Designing a helical minibinder against a bacterial DUF86 domain-containing protein

The target, a bacterial DUF86 domain-containing protein, has this sequence: MPIDREVLVRKSSLIAEDLVRLRPLAELPADDYLSRVDAQLATERLLERMIGRMLDVNYHVAVELGGTAPRDFFESFLRMVELKALPPDFARQIAHAAGLRNRLAHEYNDIDPRLVHAAARRALVDIPAYLDHLHQFLETV

The starting binder, 64 residues long, has this one: MKKTFAEKREELGKRFNKELNQAEEETKGKSSKAYSEATDKVFQKMQKEVAILQNEKKIEEALQ

Here is the predicted structure of the unmutated complex.
Amino acid sequence: MPIDREVLVRKSSLIAEDLVRLRPLAELPADDYLSRVDAQLATERLLERMIGRMLDVNYHVAVELGGTAPRDFFESFLRMVELKALPPDFARQIAHAAGLRNRLAHEYNDIDPRLVHAAARRALVDIPAYLDHLHQFLETV
Amino acid sequence: MKKTFAEKREELGKRFNKELNQAEEETKGKSSKAYSEATDKVFQKMQKEVAILQNEKKIEEALQ
Repeated sequence: MPIDREVLVRKSSLIAEDLVRLRPLAELPADDYLSRVDAQLATERLLERMIGRMLDVNYHVAVELGGTAPRDFFESFLRMVELKALPPDFARQIAHAAGLRNRLAHEYNDIDPRLVHAAARRALVDIPAYLDHLHQFLETV
Repeated sequence: MKKTFAEKREELGKRFNKELNQAEEETKGKSSKAYSEATDKVFQKMQKEVAILQNEKKIEEALQ
């Protein structure tokens, strides 16, 4: 067995669970989101967790099927394209969106909450699509 | 010396993150329900702490 499906299914279910919590926060009107510190803190942490779990999934798949670890977040998505787990245009899209969010958090203490809210709304589309591609891929290996 | 709202917000955020990490570690290898319940408690605690902080700010602004 070259890949441990049980581990990947569990990681994806944790991502899905965080997505359930994220949805009502992402769907808040912008003014409501900006006035609620609890929504901001929750959204920031949920996005960080889901991004980190996607990286863990990408890493696991790349090592198990490709034999080498990706060097960084962007390479992890390129490796998923090479293994045919993700379409190239989608992988580029989600890697740029998630990587920009990570880079801003690392380089600046105060991230614009409007940008975080927009990222959360984007995640409602991108994360389910990522999980769908992953699960379809796992059926073929 | 009284901490600013921004400093209190930052401390609350750090505590919230730490407690979420602890909840994940404590439920590692346990059911999805155990993970969800532990996580819910951390979110609920954070929401209560934020409500107190934001209400204090609102009262202070009204008194000025």

The site is mostly helical. At one end, target Val37, Leu41 and Ala42 form a nonpolar patch beside Asp38 and Glu44. Further along lie target Arg21, Arg45, Arg49 and Arg53, with Leu14 and Glu17 nearby. The binder lays two helices, joined by a loop, across this surface. All structures and binding effects described here are computed, not measured. Each mutant is made from the best design so far and compared with it.

The first mutant combines Glu10Arg in the first helix with Gln47Lys in the second, and the modelled interface improves. Binder Glu10 has no steady partner, whereas arginine reaches target Asn109. Lys47 keeps the glutamine's contact with target Asp38, where a positive charge may help despite target Arg36 nearby. Either substitution could be responsible, and both are kept.

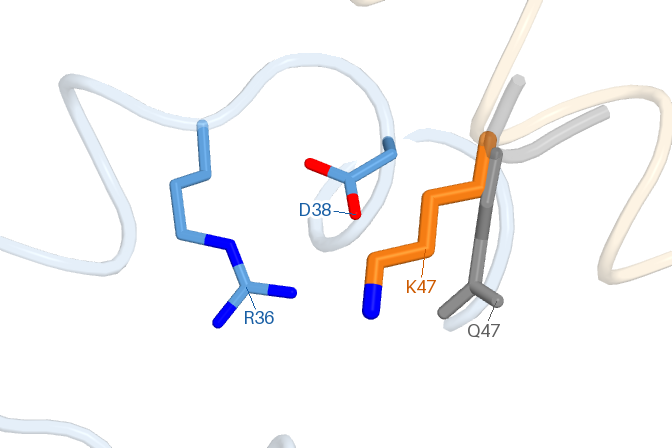
Gln47Lys beside target Arg36 and Asp38, with the old side chain gray, the new one orange and target residues blue. The close-ups each come from a single predicted structure, whose polar contacts are dashed; the discussion ignores those that don't recur across predictions.

Phe5Tyr with Glu24Pro is predicted to weaken binding. Either ring at position 5 only grazes target Val37. Proline removes the salt bridge from position 24 to target Arg53 and probably strains the first helix. Its backbone gains a hydrogen bond to target Arg10, but binder Arg9 loses its salt bridge to target Glu44.

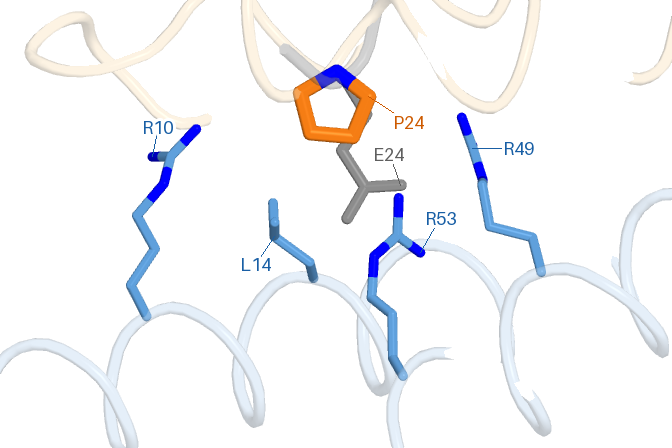
Glu24Pro with target Arg10, Leu14, Arg49 and Arg53, the old binder overlaid on the new pose.

Lys30Leu leaves predicted affinity about the same and is not kept. Neither residue at this loop position makes steady contact with the target, which may be why the choice matters little.

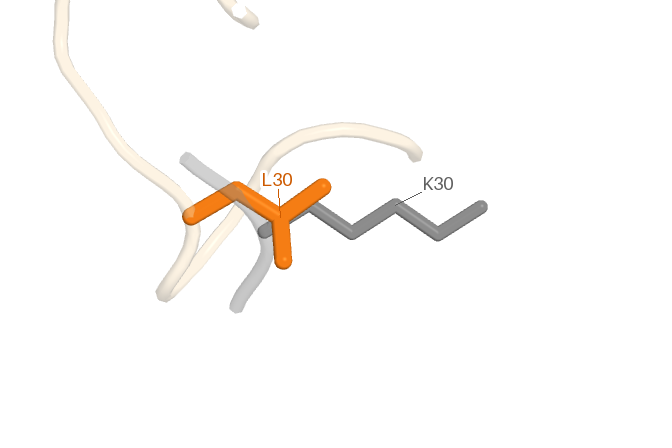
Lys30Leu, with no target residue near enough to draw.

Phe16Leu comes out ahead in the prediction and is carried forward. Leucine, in the first helix, still rests against target Leu41 and Arg45 but gives up Ala42. Meanwhile binder Leu20 and Asn21 gain contacts with target Arg49, and binder Arg10 with target Tyr108. The smaller side chain may let the helix settle more favorably.

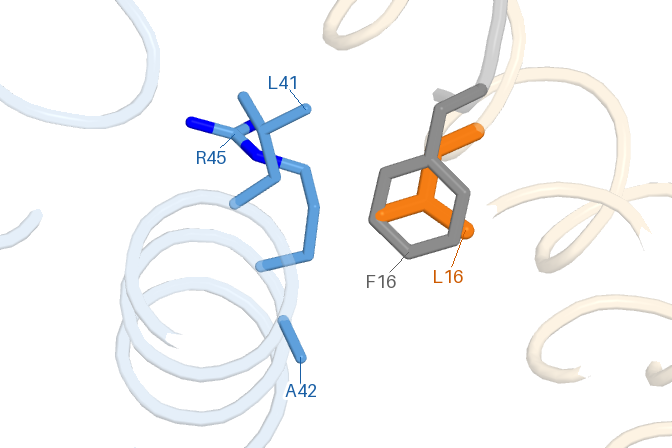
Phe16Leu beside target Leu41, Ala42 and Arg45.

With Leu16Asp, predicted affinity is much lower, and the binder cannot be placed reliably. Aspartate might seem a partner for target Arg45, but this position also covers target Leu41. Burying a short, charged side chain against that nonpolar surface is probably costly.

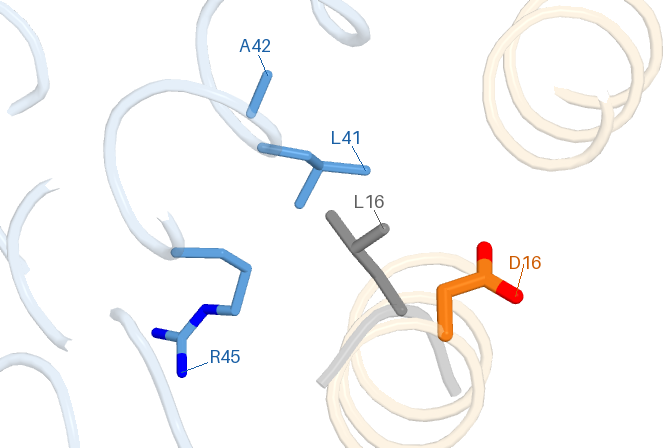
Leu16Asp laid onto the earlier pose, with target Leu41, Ala42 and Arg45.

The mutant carrying Asn17Arg and Val50Arg is predicted to bind far worse. Beforehand, binder Asn17 touches target Arg45, and binder Val50 lies on target Val37 and Asp38. The mutant adopts a different pose, with Arg17 against target Phe90 and Val125, and Arg50 beside the like-charged target Arg23. Repulsion at position 17 or crowding at position 50 could disfavor the original arrangement.

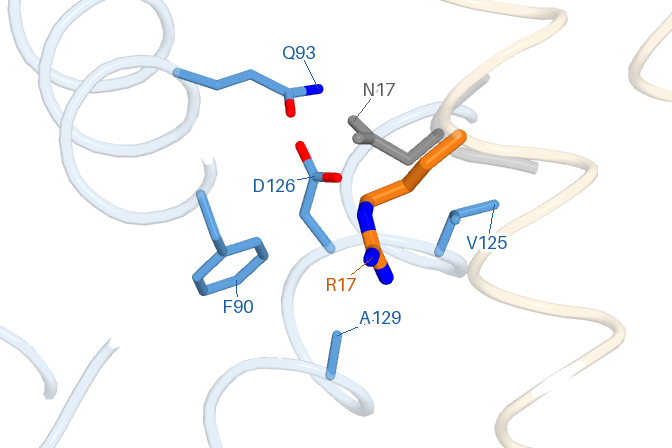
Asn17Arg with target Phe90, Gln93 and Val125, the old binder overlaid on the new pose.

Leu12Ile together with Leu20Gln is predicted to strengthen binding, and both first-helix substitutions stay. Ile12 sits against target Leu41, which leucine hardly reaches. Where Leu20 simply leans on target Arg49, glutamine hydrogen bonds to it and contacts target Arg45. Binder Glu24 also gains a salt bridge to that Arg45. Each new residue plausibly suits its surroundings, but their contributions cannot be separated.

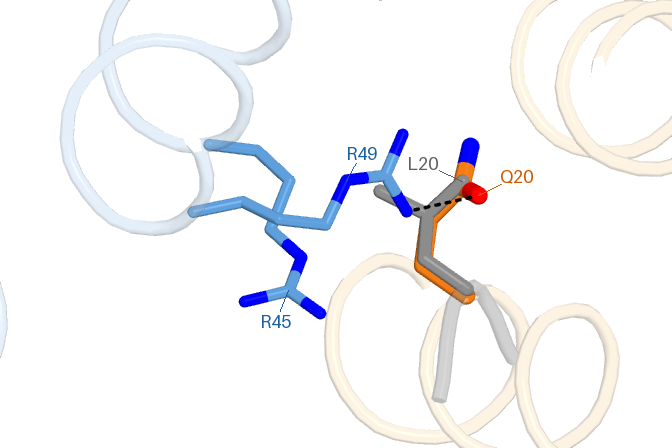
Leu20Gln beside target Arg45 and Arg49.

Ser32Pro with Gln54Ile falls far behind in the prediction, leaving no dependable pose. These positions lie far apart on the second helix: Ser32 touches target Glu17, while Gln54 contacts target Val37 and hydrogen bonds to the backbone of target Ser35. Isoleucine cannot make that side-chain bond, and proline restricts the backbone, so either could be at fault.

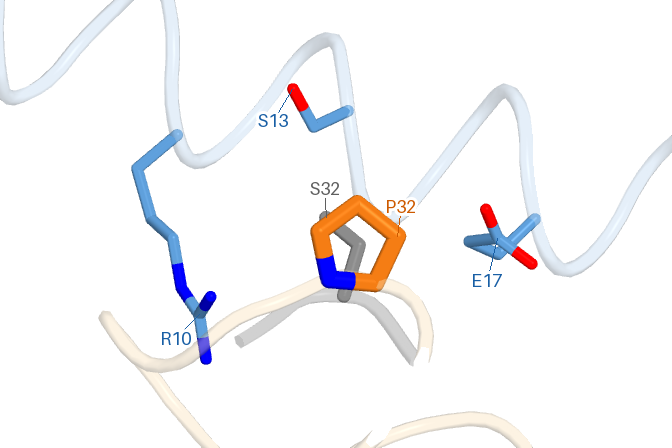
Ser32Pro laid onto the earlier pose, with target Arg10, Ser13 and Glu17.

With Ser32Ile alone, predicted affinity is higher, and this becomes the best design so far. Isoleucine retains the contact with target Glu17 and extends to target Ser13 and Leu14. The gain likely comes from covering surface that serine is too small to reach.

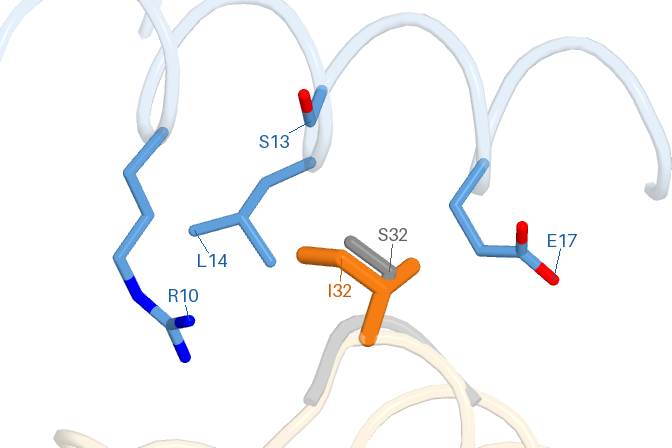
Ser32Ile beside target Arg10, Ser13, Leu14 and Glu17.

When Lys30Leu is paired with Gln54Val, the modelled interface deteriorates sharply and the binder's placement becomes uncertain. In the best design so far, the Lys30 backbone hydrogen bonds to target Arg10, and Gln54 rests on target Val37. Lys30Leu is neutral in an earlier background, and both mutants with a branched nonpolar residue at 54 fare badly. Suspicion therefore falls on position 54, although it is never changed alone.

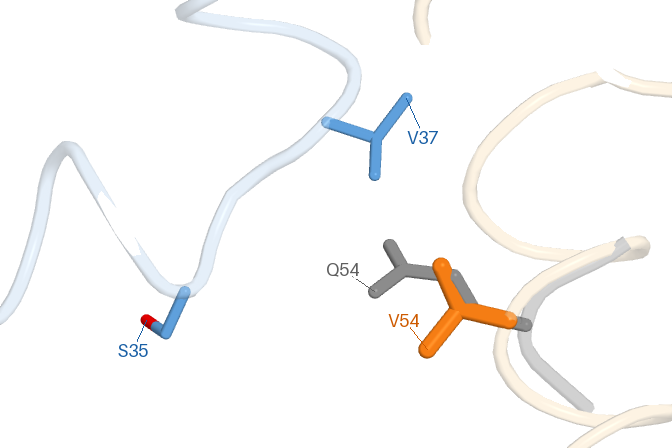
Gln54Val laid onto the earlier pose, with target Ser35 and Val37.

Tyr35Gln is predicted to bind worse. This second-helix tyrosine lies against target Leu14, Glu17 and Asp18 and hydrogen bonds to target Asp18, Arg49 and Arg53. Glutamine keeps only the Leu14 contact and bonds to target Arg10 instead. It apparently cannot replace a broad ring tipped with a hydroxyl.

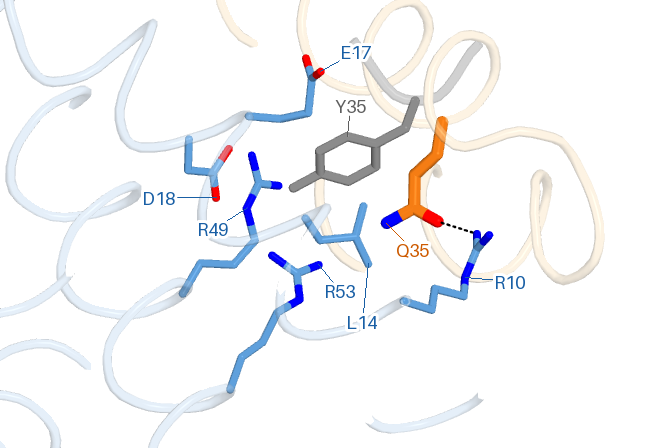
Tyr35Gln among target Arg10, Leu14, Glu17, Asp18, Arg49 and Arg53.

Gln20Glu with Lys47Val gives much lower predicted affinity and no trustworthy pose. Valine removes the positive charge beside target Asp38. Glutamate looks well matched to target Arg45 and Arg49, the partners of Gln20, but a charge costs more to take out of water than an amide does. The contacts do not settle the cause.

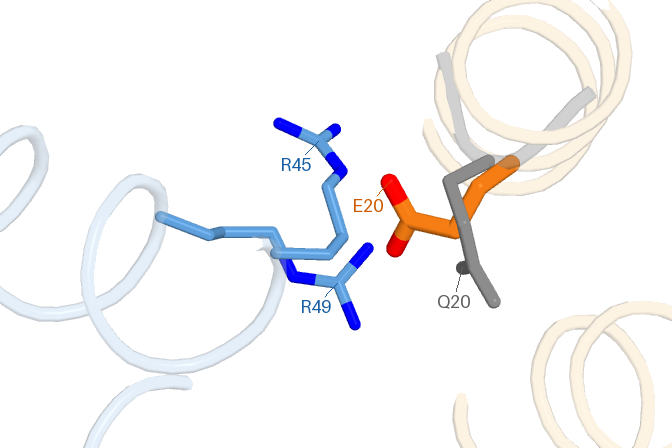
Gln20Glu laid onto the earlier pose, with target Arg45 and Arg49.

Glu24Gln is predicted to weaken binding greatly, and no reliable complex emerges. Binder Glu24 by now forms salt bridges with target Arg45, Arg49 and Arg53. Glutamine has nearly the same shape but is neutral, so this single substitution strongly suggests that the charge itself matters.

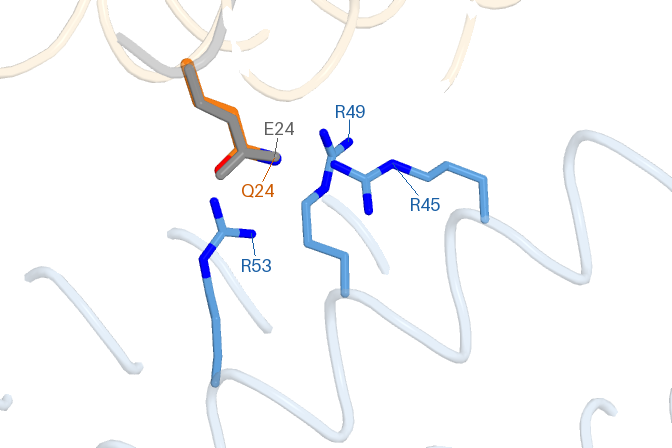
Glu24Gln laid onto the earlier pose, with target Arg45, Arg49 and Arg53.

Asn17Trp plus Ile32Arg comes out far behind in the prediction, with a shifted pose. Asn17 only brushes target Arg45, whereas tryptophan lies on target Val7, Lys11 and His60. Position 32 leaves target Ser13, Leu14 and Glu17 for Glu44 and Arg45, and the binder's backbone hydrogen bonds to target Arg10 disappear. Either the added bulk or the loss of isoleucine's nonpolar fit could drive the move.

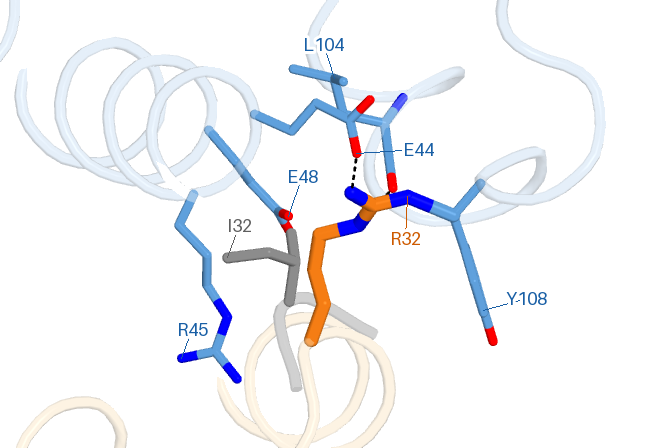
Ile32Arg with target Glu44, Arg45 and Glu48, the old binder overlaid on the new pose.

Ile12Lys is predicted to bind far worse, with no clear placement on the target. Isoleucine here covers target Leu41. As at position 16, a charged group is probably a poor neighbor for that leucine.

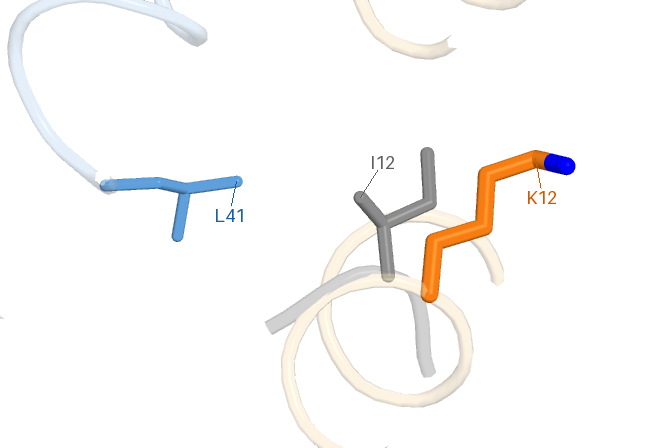
Ile12Lys laid onto the earlier pose, with target Leu41.

With Gln20Asp and Val50Ile, the modelled interface deteriorates. Asp20 forms salt bridges to target Arg45 and Arg49, and Ile50 adds target Leu41 to valine's contacts. However, binder Glu24 loses its bridge to that Arg45, and binder Ile12 loses that Leu41. The new residues may be competing with their neighbors for partners, so added contacts need not be a net gain.

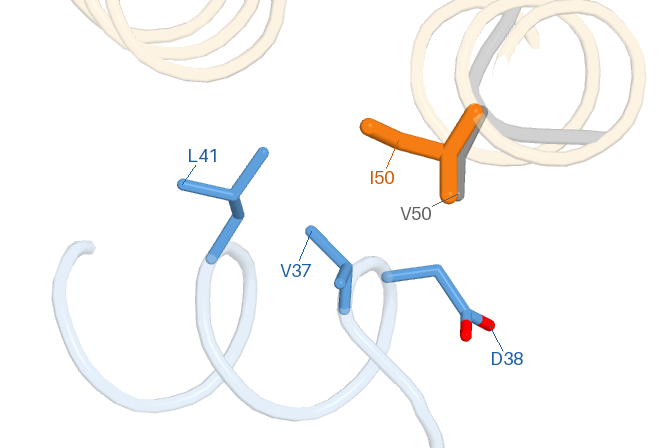
Val50Ile beside target Val37, Asp38 and Leu41.

For Glu24Arg with Phe43Tyr, predicted affinity is far lower and the pose is unresolved. Arginine puts a positive charge among target Arg45, Arg49 and Arg53, which probably suffices, given the effect of merely neutralizing Glu24. Phe43, in the second helix, lies against target Arg21, Ala42, Arg45 and Leu46, and whether it tolerates an added hydroxyl remains unknown.

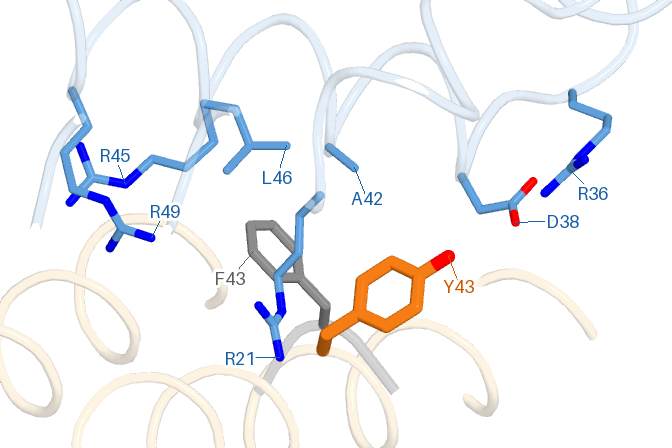
Phe43Tyr laid onto the earlier pose, with target Arg21, Ala42, Arg45 and Leu46.

The best design overall carries Glu10Arg, Leu12Ile, Phe16Leu, Leu20Gln, Ser32Ile and Gln47Lys, and is predicted to bind far better than the starting binder. Its sequence is: MKKTFAEKRREIGKRLNKEQNQAEEETKGKSIKAYSEATDKVFQKMKKEVAILQNEKKIEEALQ

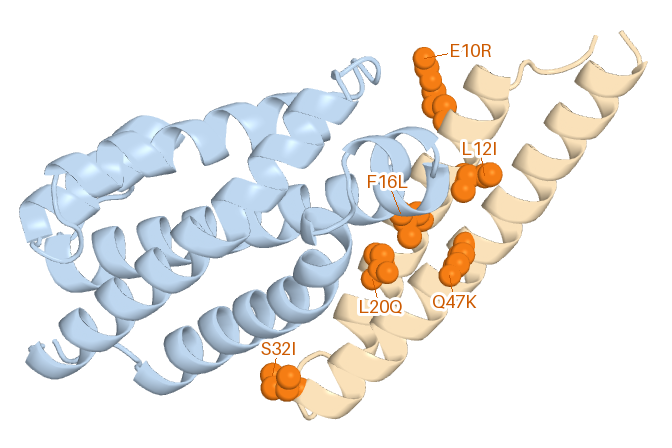
The final complex, with the target pale blue, the binder pale orange and side chains that differ from the start as orange spheres.

Against this target, the predictions favor a negative charge at binder position 24, facing target Arg45, Arg49 and Arg53, and a tyrosine at 35 that both packs and hydrogen bonds. They also favor aliphatic side chains on either side: Ile12 and Leu16 over target Leu41, and Ile32 over target Ser13 and Leu14. Binder Arg10, Gln20 and Lys47 are supported only through paired substitutions. Binder Phe43, Met46 and Val50 supply further packing in the model, while Arg9 pairs with target Glu44 and Asp40 with target Arg21, though none of these is tested alone.

The predictions disfavor removing the charge at 24, replacing the ring at 35 with glutamine, and placing charges at 12 or 16. With less certainty, because the evidence comes from double mutants, they also argue against an acid at 20, bulky residues at 17 or 50, proline or arginine at 32, and a branched nonpolar replacement for Gln54.